Biochemist: The target is a DUF3703 domain-containing protein from Alphaproteobacteria: MGREIISAALAQEYRLHAEALQAGDIPSAWNHLERAHILAQAWLVPHIVSHGKMLAFAVAQRDWREAAGQILRLVLAPLGNLTGRLPFGNTGRSIVNAFAPMDIPPDLAVILTRGDE

The starting binder is a nanobody: QVQLVESGGALVQPGGSLRLSCAASGRTFSNLAMRWYRQAPGKEREWVAYIFPGNSQTLYEDSVKGRFTISRDDARNTVYLQMNSLKPEDTAVYYCAATEPMGGNPRKYWGQGTQVTVSS

Backbone model:
Amino acid sequence: MGREIISAALAQEYRLHAEALQAGDIPSAWNHLERAHILAQAWLVPHIVSHGKMLAFAVAQRDWREAAGQILRLVLAPLGNLTGRLPFGNTGRSIVNAFAPMDIPPDLAVILTRGDE
Amino acid sequence: QVQLVESGGALVQPGGSLRLSCAASGRTFSNLAMRWYRQAPGKEREWVAYIFPGNSQTLYEDSVKGRFTISRDDARNTVYLQMNSLKPEDTAVYYCAATEPMGGNPRKYWGQGTQVTVSS
């Protein structure tokens, strides 16, 4: 039940990422990957996938600082899920402290509330 | 294993205020998403308020927005529901609930409930 709501929301964010990229809107393309990370973080496989997509996008943008940060986060993500130490609201971007909780966008907060029922 | 005990339910007059507490024991409280539910006589249990672990961000059911405030004190392993401007329709048994992080099969824990009655 709740996982299906999260999966549908993830698919929508990845679709919007692709649309933003097609339109050349790089800031929006990153925003949708950040939103996907917030949604995916609590689930091991989706969490790893979200960092994989950020890594791929960082490489495509030749943003090597971001790419290095995503490689680190790919190593850390399984540990976060296995230990339950998940900083809710974290965007997953390299510039952000990997362990910092952050405010969740209101629309995502509603989705997450229903997804953990 | 987490145990939840609500307290603070009482009889109050319309327009009054009441503060409910939910004390948690057992596992680490700071990782739990905390919710308040209520169940009025003859009605289904309904969600009232939610507070995220970590960032303590809150959400409310529409009928209680602006009147109820959920908060948490991780040092005391306690979640609170401050209820202001109480109405007769708020009469219900109020339940505290906790959910472990969603990193798999989330486990949900319930308290026994505390009665709130709003009547003249």

Where do they meet?

Structural biologist: Along the target's helix from Ala109 to Asp116 and its loops around Ala42, Phe88 and Ile104. Numbering is sequential along each chain. Every structure and outcome here is computed, not measured. Each step modifies the best design so far, the reference.

Biochemist: In CDR2, Asn55 hydrogen-bonds to the backbone of target Met102. Does swapping asparagine 55 to threonine damage the interface?

Structural biologist: No, predicted binding benefits, and this becomes the reference. Threonine rests against target Pro101 and Met102 and hydrogen-bonds to Asp103. Its methyl and hydroxyl seem to suit this loop, outweighing bonds lost at target Glu117 and Ala42.

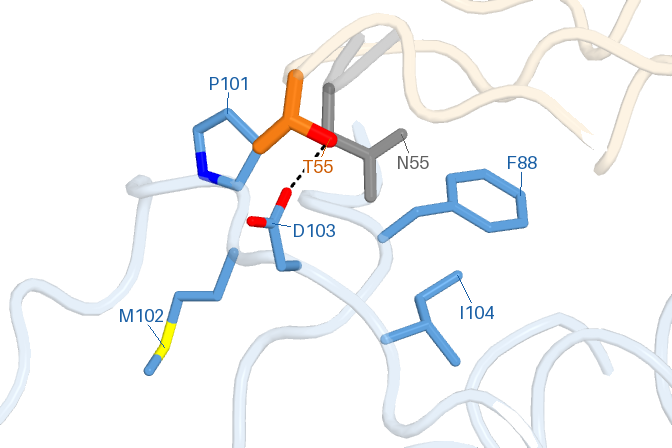
Asparagine 55 (gray) to threonine (orange), with target Pro101, Met102 and Asp103 (blue). In every panel, a dashed line is a polar contact in that particular model; only those that persist from model to model count as bonds in the text.

Biochemist: Against that same loop, does threonine 55 to glycine make a better binder?

Structural biologist: No, a far poorer one is predicted, with no reliable pose. Removing the side chain probably sacrifices packing and loosens CDR2.

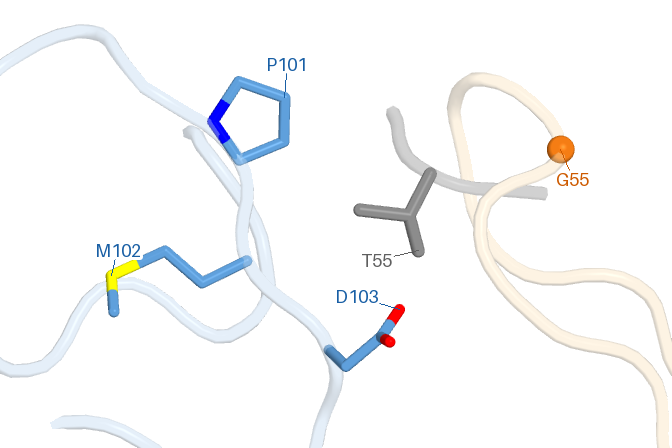
Threonine 55 to glycine, overlaid on the earlier pose, with target Pro101, Met102 and Asp103.

Biochemist: CDR3's Pro101 touches target Leu86 and Phe88. Rate proline 101 to arginine: helps, hurts or neutral?

Structural biologist: Neutral in the prediction, so the reference stands. Arginine keeps those contacts, reaches target Ala42 and hydrogen-bonds to Gln41, perhaps only offsetting the loss of proline's rigidity.

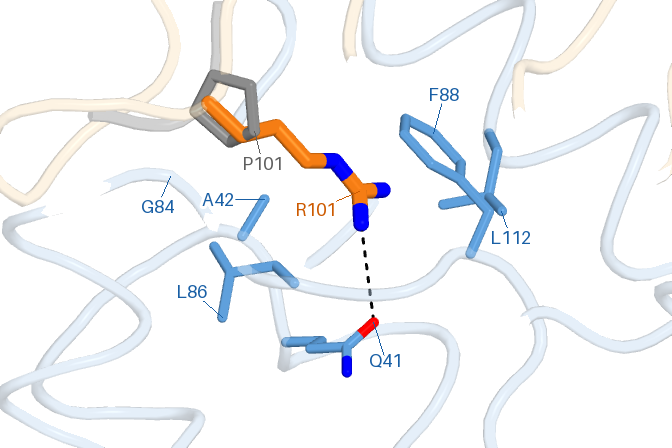
Proline 101 to arginine, with target Gln41, Ala42, Leu86 and Phe88.

Biochemist: Binder Gly104 shares a backbone hydrogen bond with target Leu44. Is glycine 104 to glutamine, together with proline 101 to arginine, predicted to be better?

Structural biologist: Yes, and both carry forward. Glutamine keeps the bond and adds packing against Leu44, while arginine engages target Gln41, Ala42 and Phe88. Since arginine alone is neutral, glutamine's packing plausibly makes the difference.

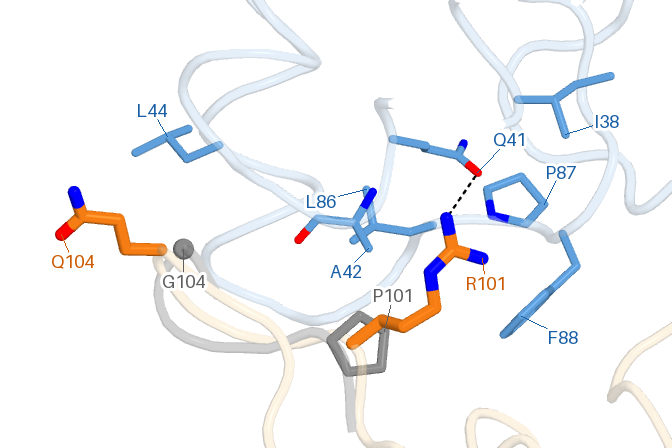
Proline 101 to arginine and glycine 104 to glutamine, with target Gln41, Leu44 and Phe88.

Biochemist: CDR1's Arg35 forms a salt bridge with target Asp116 and bonds to its backbone. Does arginine 35 to glutamine strengthen binding?

Structural biologist: Yes, stronger binding is predicted, making this the reference. Yet glutamine only grazes Asp116, and hydrogen bonds disappear elsewhere, so the contacts don't explain the gain.

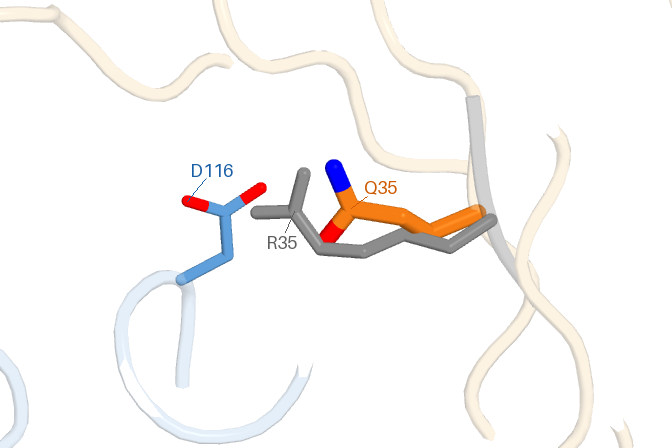
Arginine 35 to glutamine, with target Asp116.

Biochemist: CDR3's Thr99 also hydrogen-bonds to target Asp116. Does threonine 99 to leucine harm the interface?

Structural biologist: Yes, predicted binding suffers. Leucine finds no lasting contact, and binder Trp47 and Leu59 lose some helix packing. The aspartate probably needs a polar partner here.

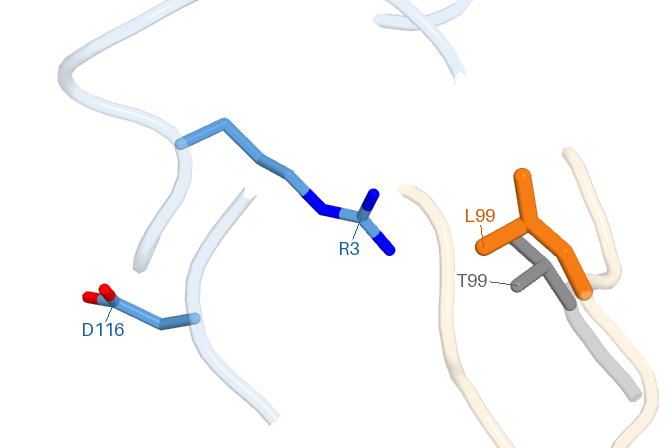
Threonine 99 to leucine, with target Arg3 and Asp116.

Biochemist: CDR1's Asn31 brushes target Gly84 and Phe88, while CDR2's Phe52 nestles among target Phe88, Ile104, Ala109 and Leu112. Does asparagine 31 to glutamate plus phenylalanine 52 to leucine beat the reference?

Structural biologist: No, it is predicted to be far poorer, without a convincing pose. The smaller side chain or the added charge could be responsible; this step cannot separate them.

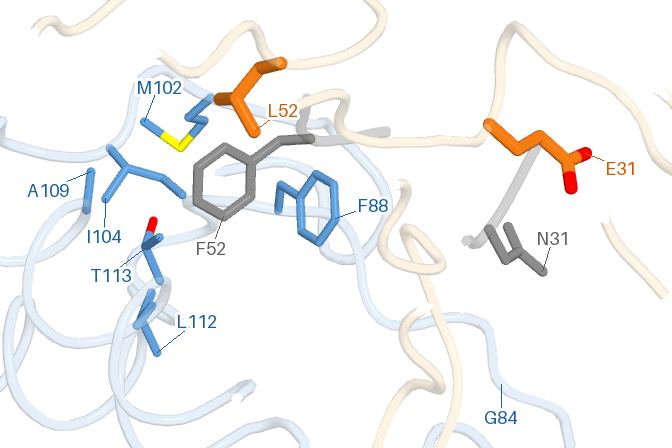
Asparagine 31 to glutamate and phenylalanine 52 to leucine, with target Gly84, Phe88 and Leu112.

Biochemist: CDR3's Met102 lies along target Leu82, Thr83 and Gly84. How does methionine 102 to tryptophan rate?

Structural biologist: It hurts predicted binding badly. Tryptophan touches the same residues, but binder Phe52 loses target Phe88, and binder Thr99 loses its bond to Asp116. The rigid ring may unsettle a fit that flexible methionine allows.

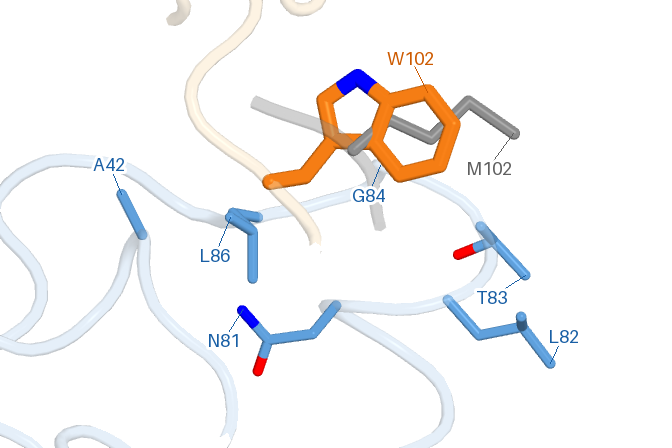
Methionine 102 to tryptophan, with target Leu82, Thr83 and Gly84.

Biochemist: CDR2's Tyr50 leans on target Thr113 and hydrogen-bonds to Asp116. Is tyrosine 50 to leucine predicted to be better?

Structural biologist: No, far worse. Leucine only skims target Ala109 and Thr113, and binder Thr99 also loses its bond to Asp116. Tyrosine's reach and hydroxyl probably both matter.

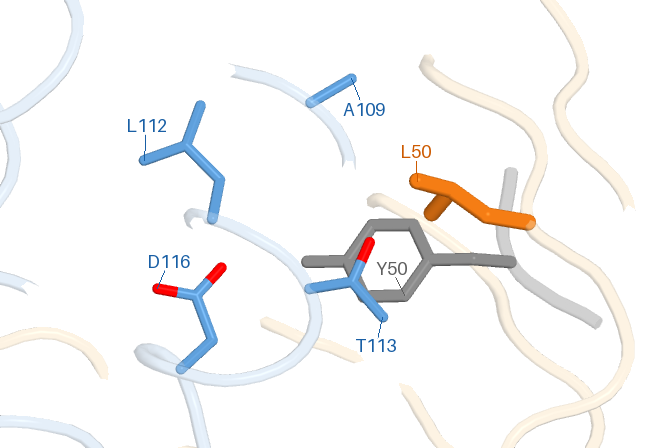
Tyrosine 50 to leucine, with target Ala109, Thr113 and Asp116.

Biochemist: CDR2's Pro53 sits against target Phe88. Does proline 53 to aspartate bring stronger binding?

Structural biologist: No, predicted binding about matches the reference, which stays. Aspartate hardly reaches Phe88, but binder Thr55 regains its bond to target Asp103, possibly compensating.

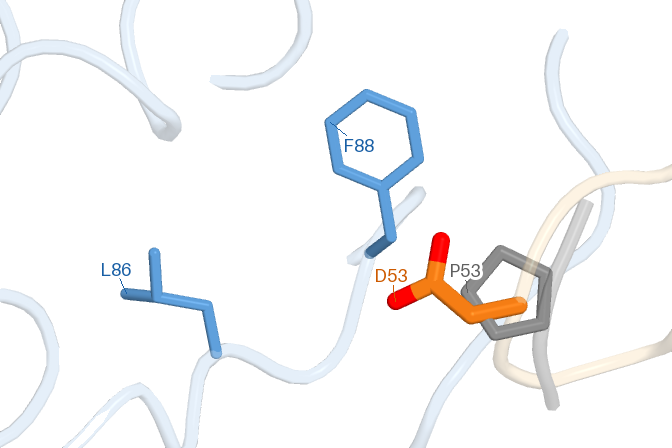
Proline 53 to aspartate, with target Leu86 and Phe88.

Biochemist: CDR3's Pro106 rests on target Ala42 and Trp43. Does proline 106 to tyrosine damage the interface?

Structural biologist: Yes, modelled binding suffers greatly. Tyrosine leaves that loop for target Asp116. Proline's compact ring likely fits against the tryptophan while bracing CDR3.

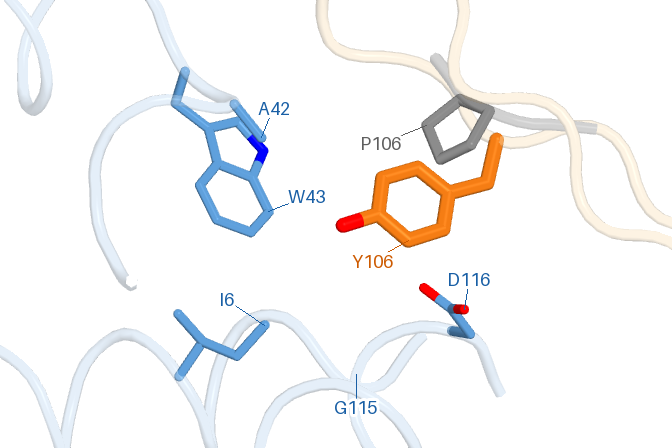
Proline 106 to tyrosine, the old binder overlaid on the new pose, with target Ala42, Trp43 and Asp116.

Biochemist: CDR3's Lys108 touches target Asp116 and hydrogen-bonds to its backbone. Is the lysine 108 to histidine version a better binder?

Structural biologist: No, it is predicted to be poorer. Histidine keeps the same contacts, so they offer no explanation, though losing positive charge beside an aspartate could matter.

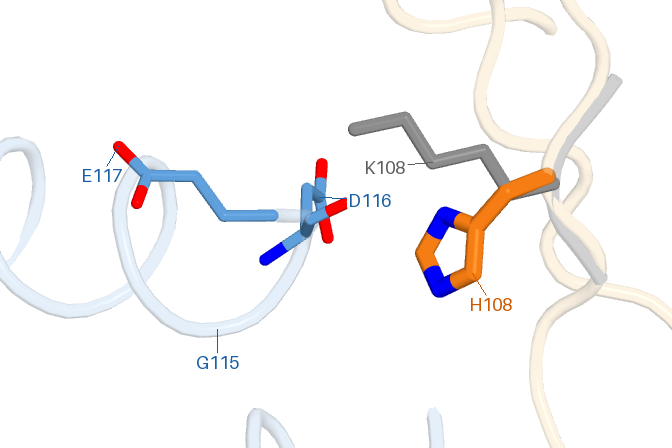
Lysine 108 to histidine, with target Gly115, Asp116 and Glu117.

Biochemist: Binder Arg101 bonds to target Gln41 and touches Ala42 and Phe88. Does returning arginine 101 to proline help, hurt or neither?

Structural biologist: It helps predicted binding and enters the reference. Proline contacts target Ala42, Leu86 and Phe88, while target Asp116 gains a hydrogen bond from binder Gln35 and a salt bridge from Lys108. Given the earlier tie, the preference seems to depend on the swaps at 35 or 104.

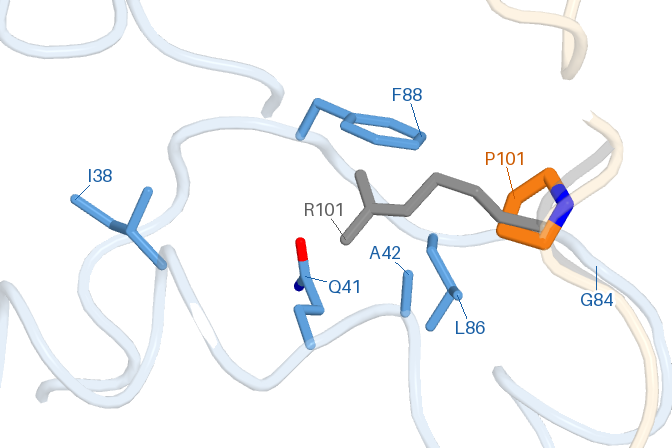
Arginine 101 to proline, with target Gln41, Ala42, Leu86 and Phe88.

Biochemist: Binder Pro106 still meets target Ala42 and Trp43. Is proline 106 to leucine predicted to bind better?

Structural biologist: No, far worse. Leucine keeps only Trp43, and binder Met102 loses target Thr83 and Gly84. As with tyrosine, this suggests that proline shapes CDR3.

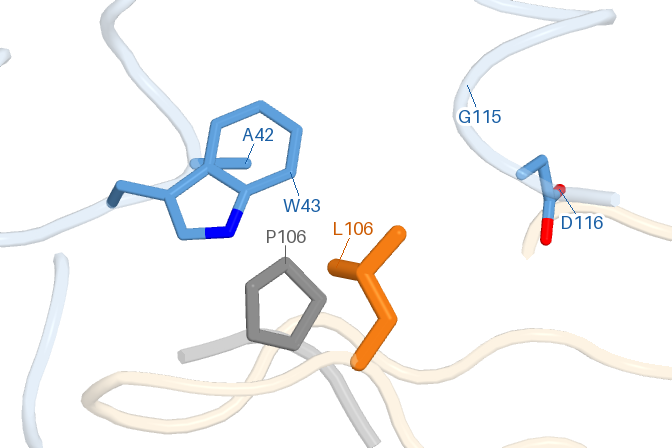
Proline 106 to leucine, with target Ala42 and Trp43.

Biochemist: Binder Phe52 contacts target Phe88, Ile104, Ala109 and Leu112. Does phenylalanine 52 to tyrosine strengthen binding?

Structural biologist: No, computed binding weakens sharply. Tyrosine retains Phe88 and Ile104 but loses the helix contacts. Its hydroxyl is probably hard to accommodate in this nonpolar patch.

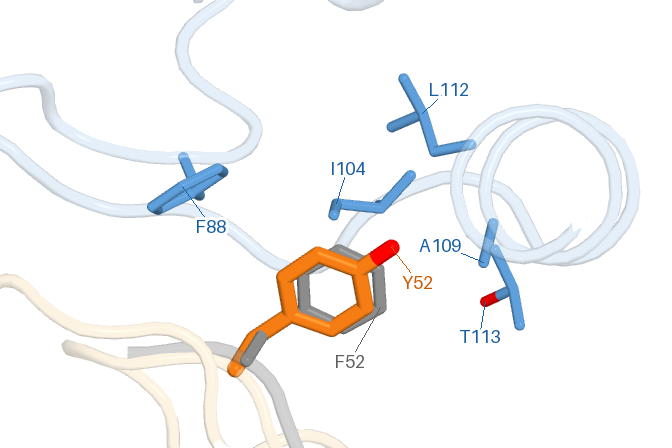
Phenylalanine 52 to tyrosine, with target Phe88, Ile104, Ala109 and Leu112.

Biochemist: CDR2's Leu59 covers target Ala109 and Val110. Does leucine 59 to tryptophan harm the interface?

Structural biologist: Yes, predicted binding suffers severely. Tryptophan meets target Pro106 instead, the pose moves, and binder Gln35 loses its bond to Asp116. The ring appears too large to sit against the helix.

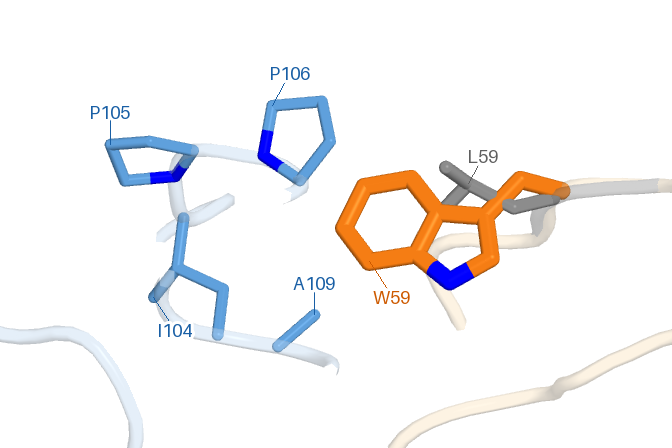
Leucine 59 to tryptophan, the old binder overlaid on the new pose, with target Pro106 and Ala109.

Biochemist: Back at Phe52's nonpolar patch, does phenylalanine 52 to leucine alone make a better binder?

Structural biologist: No, the prediction is far poorer, with no dependable pose. This swap is therefore damaging even without glutamate at 31, perhaps because leucine underfills the space.

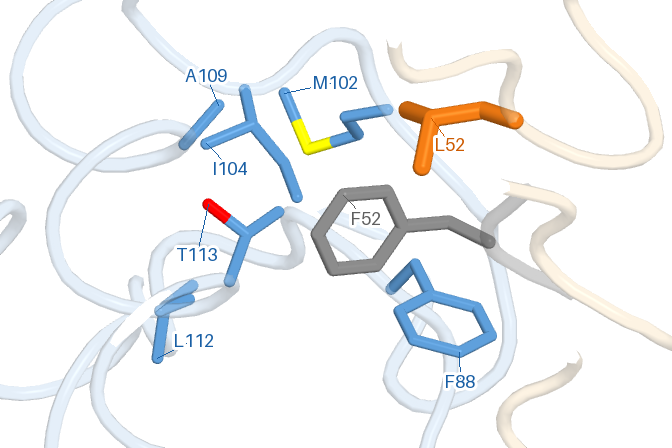
Phenylalanine 52 to leucine, with target Phe88, Ile104, Ala109 and Leu112.

Biochemist: In the same patch, how does phenylalanine 52 to valine rate?

Structural biologist: It hurts predicted binding greatly, and the pose is uncertain. Valine is hydrophobic but presumably too short to span the target's loops and helix.

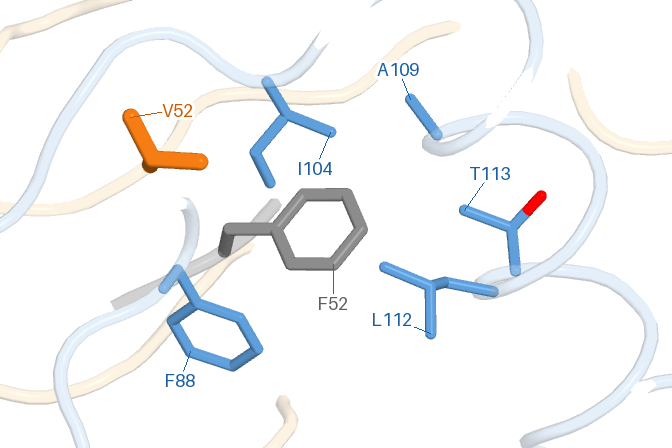
Phenylalanine 52 to valine, with target Phe88, Ile104, Ala109 and Leu112.

Biochemist: Binder Gln35 hydrogen-bonds to target Asp116. Is glutamine 35 to histidine, paired with phenylalanine 52 to leucine, predicted to be better?

Structural biologist: No, far worse, with no trustworthy pose. Leucine alone does that too, so histidine's own effect is unknown.

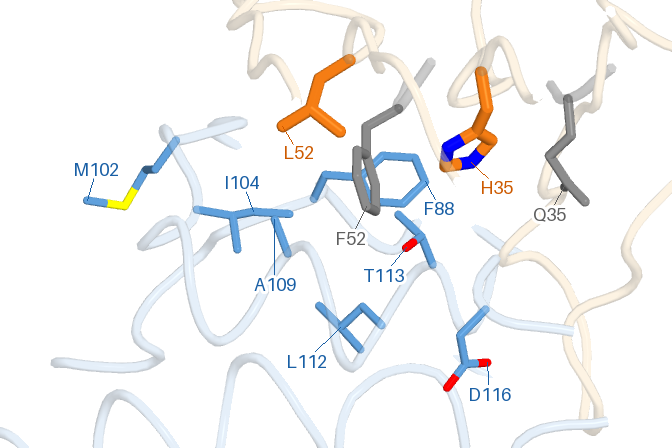
Glutamine 35 to histidine and phenylalanine 52 to leucine, with target Phe88, Leu112 and Asp116.

Biochemist: Which design ranks highest overall?

Structural biologist: The one with Gln35, Thr55 and Gln104, keeping the original Pro101. It is predicted to bind far better than the start, with a confidently modelled interface: QVQLVESGGALVQPGGSLRLSCAASGRTFSNLAMQWYRQAPGKEREWVAYIFPGTSQTLYEDSVKGRFTISRDDARNTVYLQMNSLKPEDTAVYYCAATEPMGQNPRKYWGQGTQVTVSS

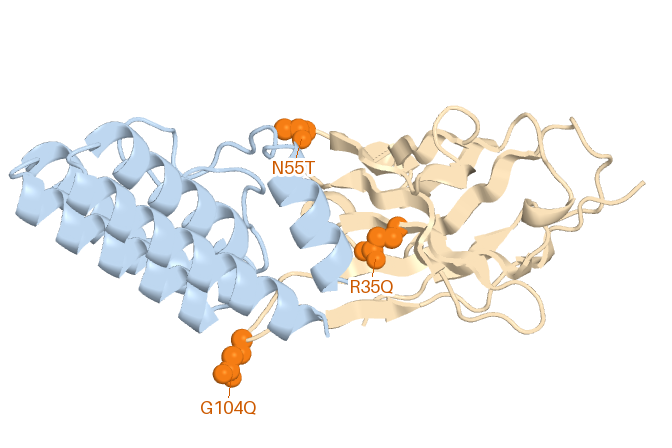
The whole complex, target pale blue and binder pale orange, with side chains that differ from the start as orange spheres.

Biochemist: What does this target want from a binder?

Structural biologist: The predictions favor closely fitted nonpolar side chains: binder Phe52 among target Phe88, Ile104, Ala109 and Leu112, and binder Leu59 on the helix. Around target Asp116 they favor hydrogen-bond donors, namely the binder's Tyr50, Thr99, positively charged Lys108, and glutamine over arginine at 35. Against the target's loops they favor the binder's small Thr55, flexible Met102, Gln104, and prolines at 101 and 106.

Binder position 53 tolerates aspartate. The predictions argue against shrinking Phe52 or adding a hydroxyl to it, glycine at 55, leucine at 50 or 99, and extra bulk at 59, 102 or 106.